The target is an archaeal Roadblock/LAMTOR2 domain-containing protein.

Target sequence: MMHMKALKEKLVTALEEMEASDPDIEASAVIRKDGLALASAIKHGDEGLIAAMSAAIYNIGSRAIKELSLGNIQRIMVNGKAGIIVMMGLDDKHILSVVTRPDSNMGLIITELTTTKEKLSKIL

Starting nanobody, numbered sequentially along the chain, as is the target: QVQLVESGGGLVQAGGSLRLSCAASGSISGAVILGWYRQAPGKQRELVAAIFLDIYELYADSVKGRFTLSRDNAKNTVYLQMNSLKPEDTAVYYCNVAIRRAYWGQGTQVTVSS

In silico complex, binder last:
């Protein structure tokens, strides 16, 4: 079992690699569905708030998909005028959350998130 | 800036009850998360009970049916009623309130003797 400090460092490295390869991704975090952040690559903003918001939105969205009999949740996208939040489940306990520029190409963003999900899942 | 002060911890025998309180220095209405987390020595901090956006309540499986989250918005206070306490519940319990940022209290020790 990996030590918690080493786990966080590997997660941060994967997040930083994603942000370096796609500069439209301005912030990212691996978040527990219970509202705590495990790792983040955030230059601006509050890690705790991003974690709480992402967990809240994802849990509610997941319930909505289940209640409407629409299968398993895949991702949530919230578009604001100054940025976009994209949330994707990593496993039954964890969420990948990113903040992107508002004019980002979402197809490319989703591709990058899917690739990073595979890396993060091997670490978790 | 919101200050959080936990109280109500202490030593209790297995099977007993405690009520934790968390007094906030500002309004807790409309918070993204209101709840309680705990950390035992050598363990990760874990969720005990929280409510997200006043809609979604989440309890740790280990406390379901025994613990109840509640609040009094007029007093800006969050409560955790802990019944049927077990030695496994021994931990420092932290209040968490997320509004424009996440706030944590200093923690209150709960010790459950067998």
């Amino acid at each position: 079992m990996m030590h918690m400090k080493a786990l966080k460092e590997k997660l941060v490295t994967a997040l930083e690699e994603m942000e370096a390869s796609d500069p439209d991704i301005e912030a990212s975090a691996v978040i527990r569905k219970d509202g705590l952040a495990l790792a983040s690559a955030i230059k601006h903003g509050d890690e705790g708030l991003i974690a709480a918001m992402s967990a809240a939105i994802y849990n509610i969205g997941s319930r909505a998909i289940k209640e409407l009999s629409l299968g398993n949740i895949q991702r949530i996208m919230v578009n604001g005028k100054a940025g976009i939040i994209v949330m994707m489940g990593l496993d039954d306990k964890h969420i990948l959350s990113v903040v992107t520029r508002p004019d980002s190409n979402m197809g490319l963003i989703i591709t990058e998130l899917t690739t990073t999900k595979e890396k993060l899942s091997k670490i978790l | 800036q919101v200050q959080l002060v936990e109280s109500g911890g202490g030593l209790v025998q297995a099977g007993g009850s405690l009520r934790l309180s968390c007094a906030a220095s500002g309004s807790i209405s409309g918070a993204v998360i209101l709840g309680w987390y705990r950390q035992a020595p050598g363990k990760q901090r874990e969720l005990v009970a929280a409510i997200f956006l006043d809609i979604y309540e989440l309890y740790a499986d280990s406390v379901k049916g025994r613990f109840t989250l509640s609040r009094d918005n007029a007093k800006n206070t969050v409560y955790l009623q802990m019944n049927s306490l077990k030695p496994e519940d021994t931990a420092v319990y932290y209040c968490n309130v997320a509004i424009r940022r996440a706030y944590w209290g200093q923690g209150t020790q709960v010790t459950v003797s067998s």

Every structure and binding outcome here comes from prediction rather than measurement.

The first mutant combines F52L in CDR2 with R101G in CDR3. Under these changes, predicted binding to the target is worse. In the starting design, binder F52 lies against the target's loop residue D34 and helical residues A55 and A56, while binder R101 only grazes target D46 and L49. Alanines leave a shallow surface that a broad ring may cover better than leucine does, but the mutant cannot be placed reliably, and either change could be responsible. The starting sequence remains the working design.

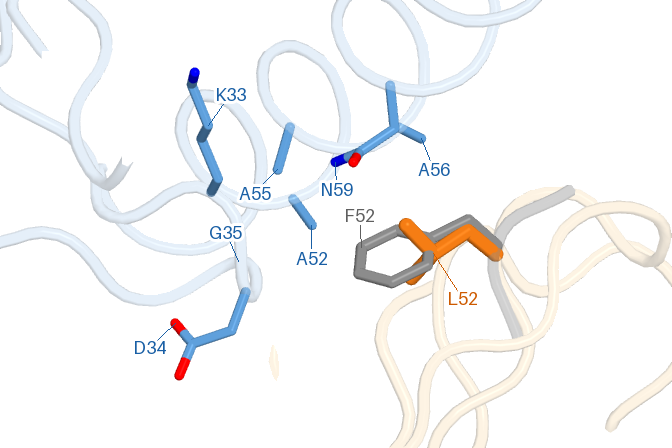
F52L, with the old side chain in gray, the new one in orange and target residues, including D34, A55 and A56, in blue. Only one of the repeated predictions is pictured each time, with dashes for its possible hydrogen bonds; some don't hold up in repeat predictions, and the text doesn't count them.

F52L is next paired with its neighbor L53R. In silico, affinity falls far below that of the working design. Binder L53 normally rests on A56 and I60 of the target helix, extending the nonpolar contact made by F52. No dependable pose emerges, but the larger loss suggests that a charged guanidinium is a poor match for this patch.

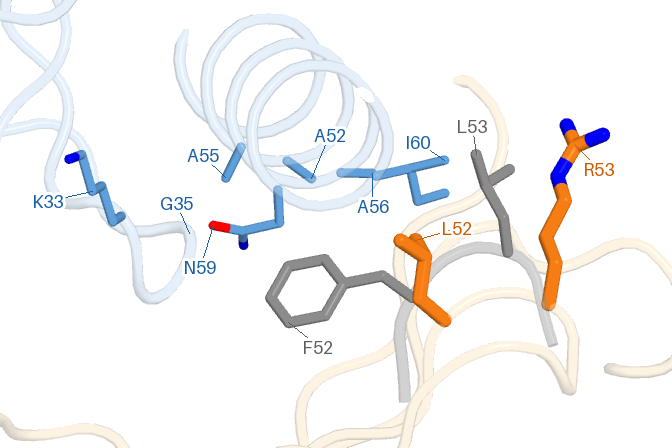
F52L and L53R, laid onto the working design's pose, near target A55, A56 and I60.

The mutant carrying F52E, R100E and A102I is predicted to be a worse binder than the working design. In the binder's CDR3, R100 had brushed target L49 and A102 had sat against target G48. Glutamate at 52 would replace a ring with a negative charge near target D34, and isoleucine might crowd G48. With no trustworthy model of the complex, both remain inferences.

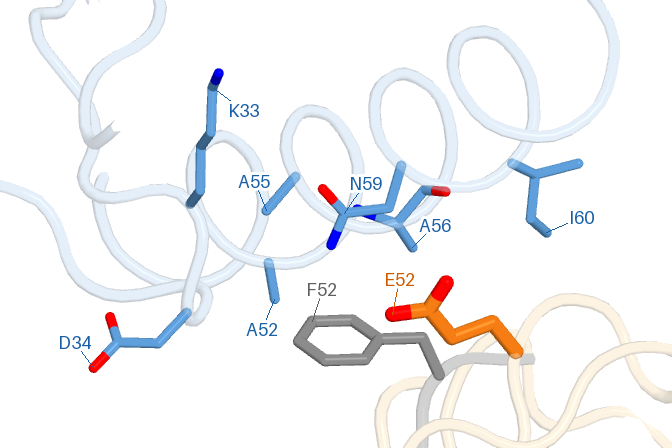
F52E beside target D34, A55 and A56.

With F52L and R101K, modelled binding is weaker. Lysine preserves the positive charge at binder position 101 that glycine removed, yet the result is similar and the pose is again uncertain. Suspicion therefore falls on the shared loss of the F52 ring, although that change is not tested alone.

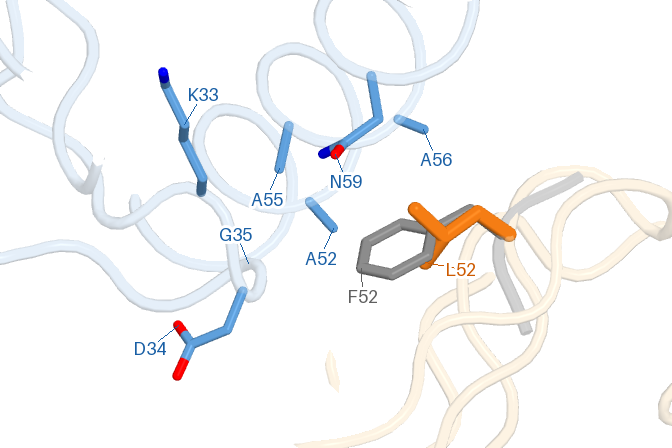
F52L among target D34, G35, A55 and A56.

For F52Y with A102S, computed affinity declines relative to the working design. Each change adds only a hydroxyl, one to the ring lying on target D34, A55 and A56, the other to the methyl against target G48. Burying a hydroxyl without a partner is costly, which could explain the loss, but there is no settled pose to check this against.

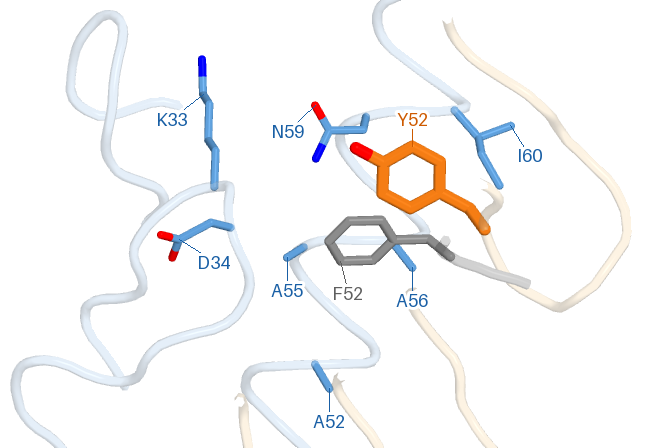
F52Y with target D34, A55, A56 and N59.

V32P in CDR1, together with R101F, gives what is expected to be a poorer binder than the working design. Binder V32 had nestled against A52 and M53 of the target helix, whereas R101 was peripheral. Proline restricts the backbone and removes an amide hydrogen, so it may reshape CDR1, though the mutant's placement is too uncertain to show this.

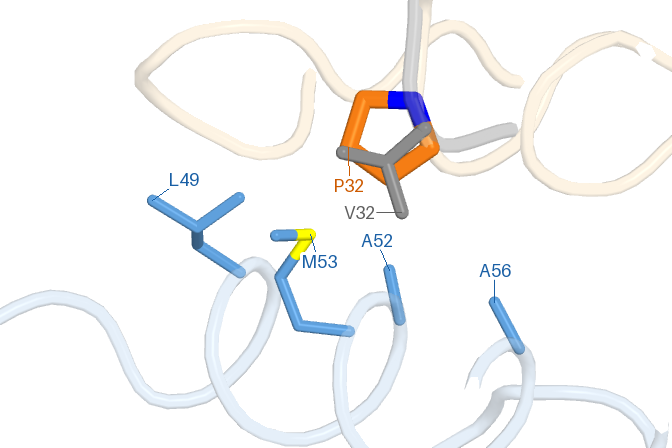
V32P near target L49, A52 and M53.

Under V32K and I99Y, predicted binding is worse. Lysine would bring a charge to the nonpolar target pair A52 and M53, and tyrosine adds bulk where binder I99 only skimmed target L49. No convincing complex is found. Both replacements of V32 are consistent with a preference for valine there, though each comes with a second change.

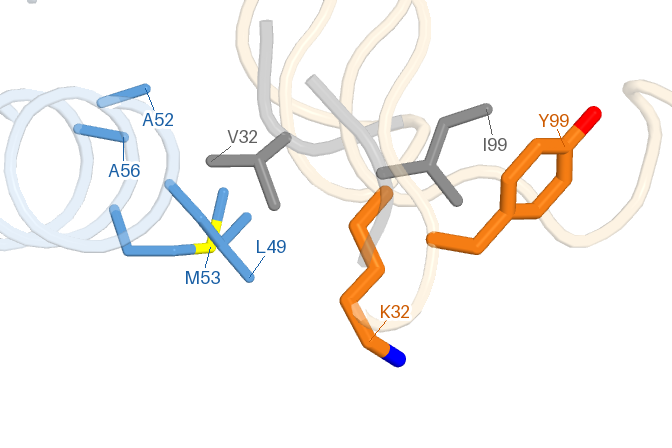
V32K and I99Y with target L49, A52, M53 and A56.

The next mutant has F52K and R100Y. Its computed affinity drops steeply from that of the working design. Lysine might seem a natural partner for target D34, but binder F52 also covered target A55 and A56, which offer a charge nothing to pair with. The pose is unresolved, and the tyrosine, at a position that scarcely reached target L49, may share the blame.

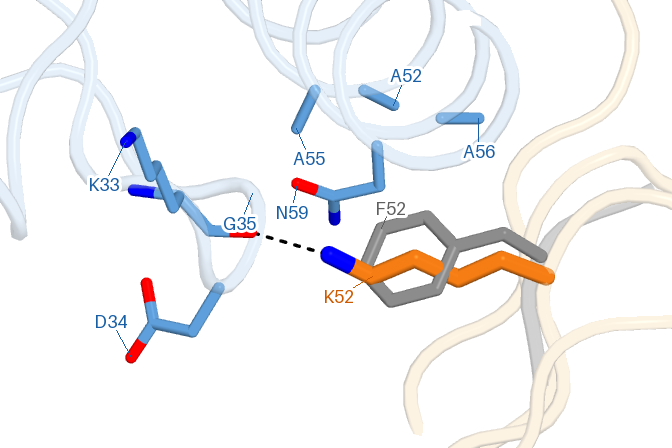
F52K near target K33, D34, A55 and A56.

Three CDR2 changes, L53K, Y56V and L58R, make a predicted worse binder than the working design. Binder L53 had covered target A56 and I60, binder Y56 had leaned on target N59 and R63, and binder L58 had lightly touched target K33 and D34. Shrinking the ring and adding two positive charges plausibly weakens the packing along the helix, but no reliable pose separates these effects.

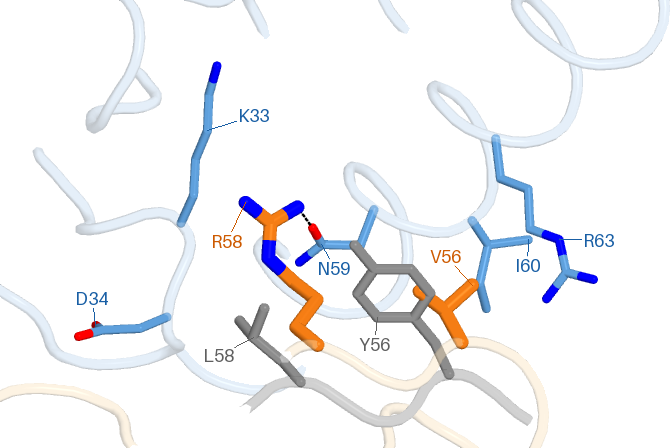
Y56V and L58R with target K33, D34, N59 and R63.

Under I33L in CDR1 and I99L in CDR3, predicted binding is better, and this mutant becomes the working design. The leucines keep the isoleucines' partners: binder L33 sits on target A52, and L99 just reaches target L49. The differences appear elsewhere. Binder V32 gains contact with target L49, and binder A102 makes a backbone hydrogen bond to target D46, while binder F52 and L53 let go of target D34 and I60, respectively. Moving the side-chain branch away from the backbone may let the loops settle differently, but neither change can be credited alone.

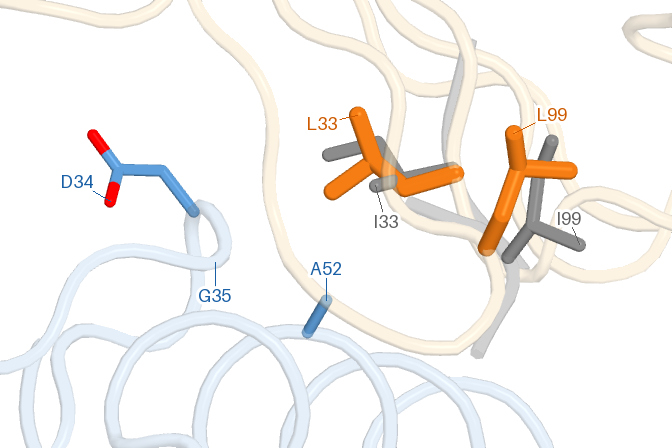
I33L and I99L with target D34, G35 and A52.

With F52I, L58P and R100K, affinity in silico falls far below that of the new working design. Binder F52 had been resting on target A56, with L58 at the fringe of target K33, D34 and N59, and R100 at the fringe of target L49. The mutant has no credible pose. Isoleucine may fail to reproduce the flat face of the ring, and proline could distort the end of CDR2.

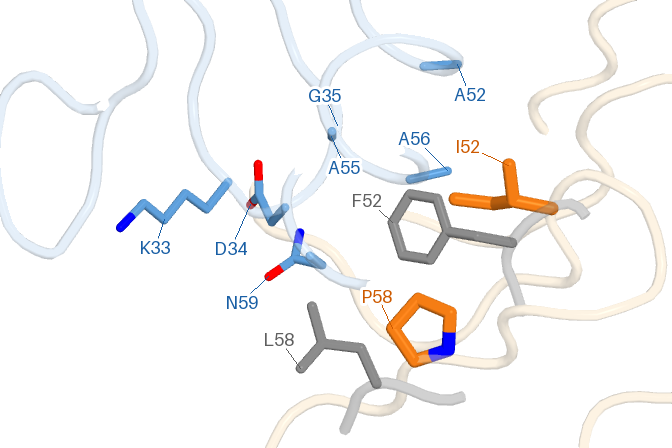
F52I and L58P near target K33, D34, A56 and N59.

The mutant with L33I and L53F is modelled as a worse binder than the working design. Phenylalanine at binder position 53 reaches target M53, A56 and I60, where leucine lay only on A56, and binder residue 33 stays on target A52. However, binder V32 loses target L49, and target D46 loses both its packing with binder R101 and its backbone hydrogen bond with binder A102. Two of those contacts had arrived with I33L and I99L, which hints that L33 helps seat the loops, although the larger ring could also shift them.

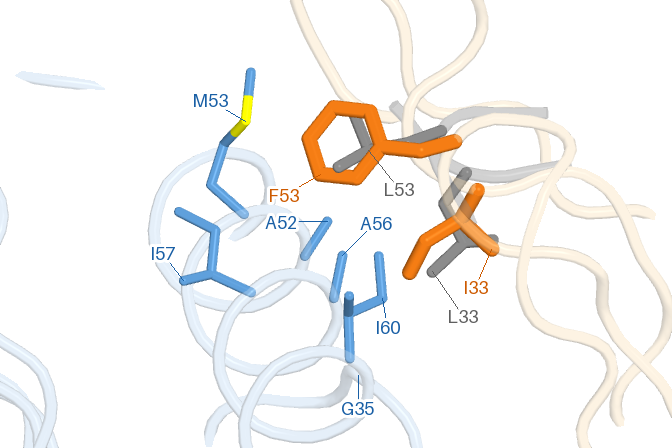
L53F and L33I with target A52, M53, A56 and I60.

Under I55L and Y56F, both in CDR2, modelled binding improves, and both changes enter the working design. Binder I55 had no steady partner, whereas L55 lightly touches target I60. Binder F56 keeps the tyrosine's contacts with target N59 and I60 and adds target A56. Without its hydroxyl, the ring may fit more comfortably against this largely nonpolar stretch of helix, though L55 may contribute too.

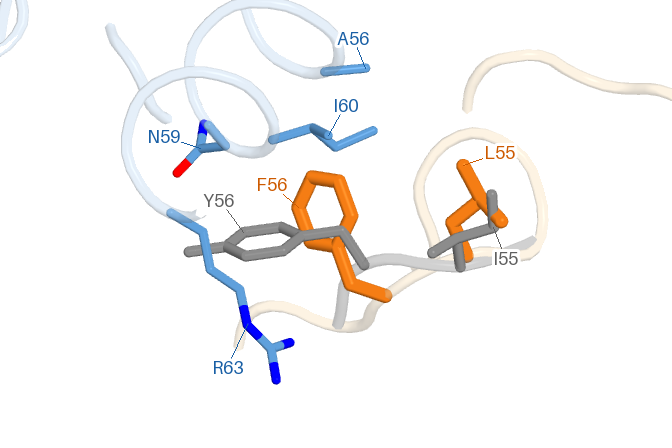
Y56F and I55L beside target A56, N59, I60 and R63.

For F52D with L99F, computed affinity declines sharply relative to the working design. Binder F52 had been lying over target G35 and A56, and binder L99 had marginal contact with target L49. Aspartate would cover little of that surface and could be repelled by target D34, as suggested for glutamate. Without a dependable pose, a penalty from the bulkier F99 cannot be excluded.

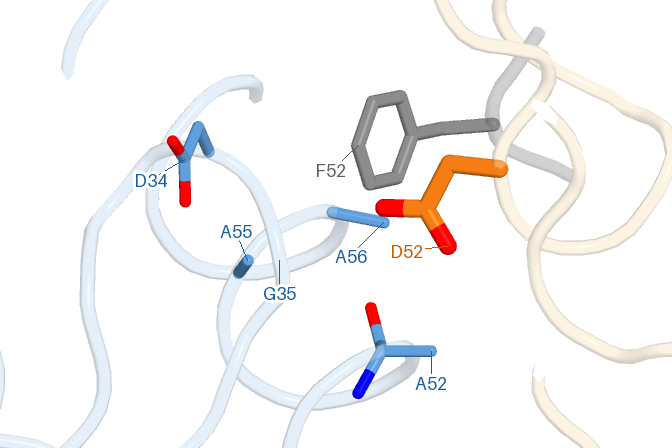
F52D near target D34, G35 and A56.

F56Y and L99I, which restore two starting residues, give a predicted poorer binder than the working design. Binder Y56 holds on to target N59 but loses target A56 and I60, while binder residue 99 grazes target L49 in either form. Since L55 is still present, this supports the idea that phenylalanine at 56 matters, although the two reversions are not separated.

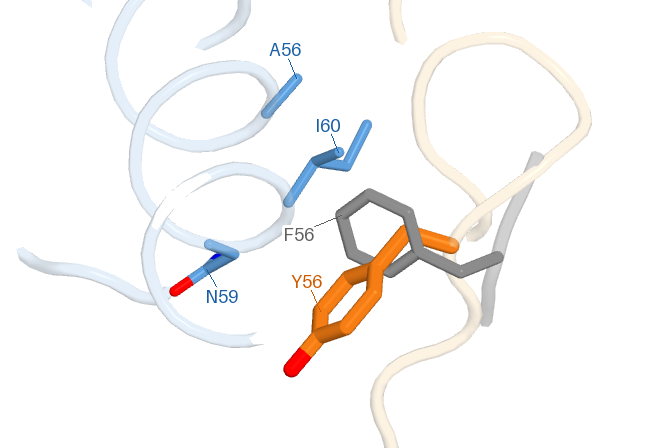
F56Y with target A56, N59 and I60.

Under G30N and L34A in CDR1 and A102Q in CDR3, predicted binding is better, and all three changes are carried forward. Binder positions 30 and 34 have no steady target contact before or after, so contacts cannot explain any part they play. Binder Q102 stays against target G48 and exchanges the alanine's backbone hydrogen bond with target D46 for hydrogen bonds to the backbones of target G35 and G48. Glycines leave their main chain accessible, and glutamine has the reach and the amide to use it. That may outweigh the loss of binder F52's contact with target G35 and of binder R101's salt bridge to target D46.

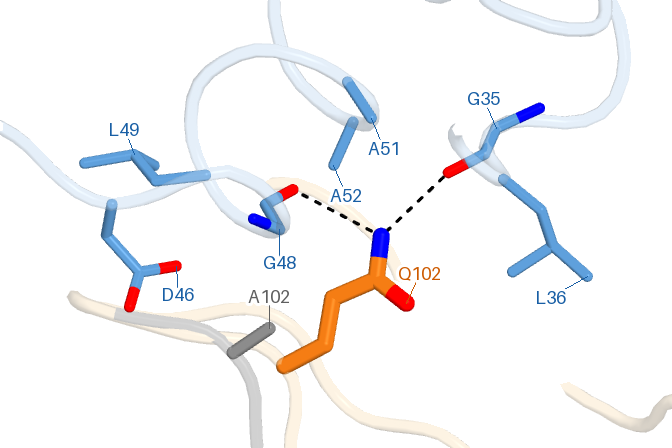
A102Q among target G35, L36, D46 and G48.

The best design overall thus carries G30N, I33L, L34A, I55L, Y56F, I99L and A102Q. It is predicted to bind far better than the starting nanobody, and its interface is modelled with confidence.

Final sequence: QVQLVESGGGLVQAGGSLRLSCAASGSISNAVLAGWYRQAPGKQRELVAAIFLDLFELYADSVKGRFTLSRDNAKNTVYLQMNSLKPEDTAVYYCNVALRRQYWGQGTQVTVSS

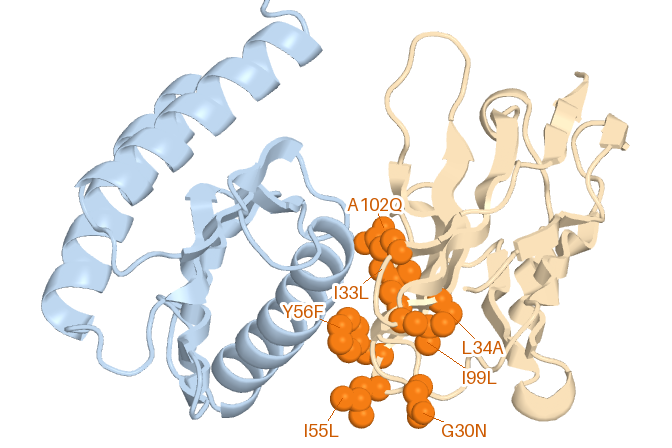
The final complex, with the target in pale blue, the binder in pale orange and side chains that differ from the start as orange spheres.

For this target, the predictions favor a binder that covers the helical face formed by A52, M53, A56, N59 and I60 with nonpolar side chains: aliphatic V32, L33 and L53, and phenylalanines at 52 and 56. Polar interactions are directed mainly at the target's backbone, with binder Q102 bonding to target G35 and G48. The unchanged framework supplies the rest. Binder Y37 and L47 hydrogen-bond with target D34 and binder R45 with target R32, while binder Y37 and W104 lie against target L36 and binder Q44 against target M4.

The predictions disfavor charges at binder positions 32, 52 and 53, prolines at 32 and 58, and hydroxyls on the two phenylalanine rings. Every mutant that replaces F52 fares worse, as does the one with a ring at 53, despite its extra local contacts. Because the changes always come in groups, these preferences are inferences, but they point toward keeping F52, refining the nearby nonpolar shapes modestly, and offering a neutral hydrogen-bonding side chain where the target exposes its backbone.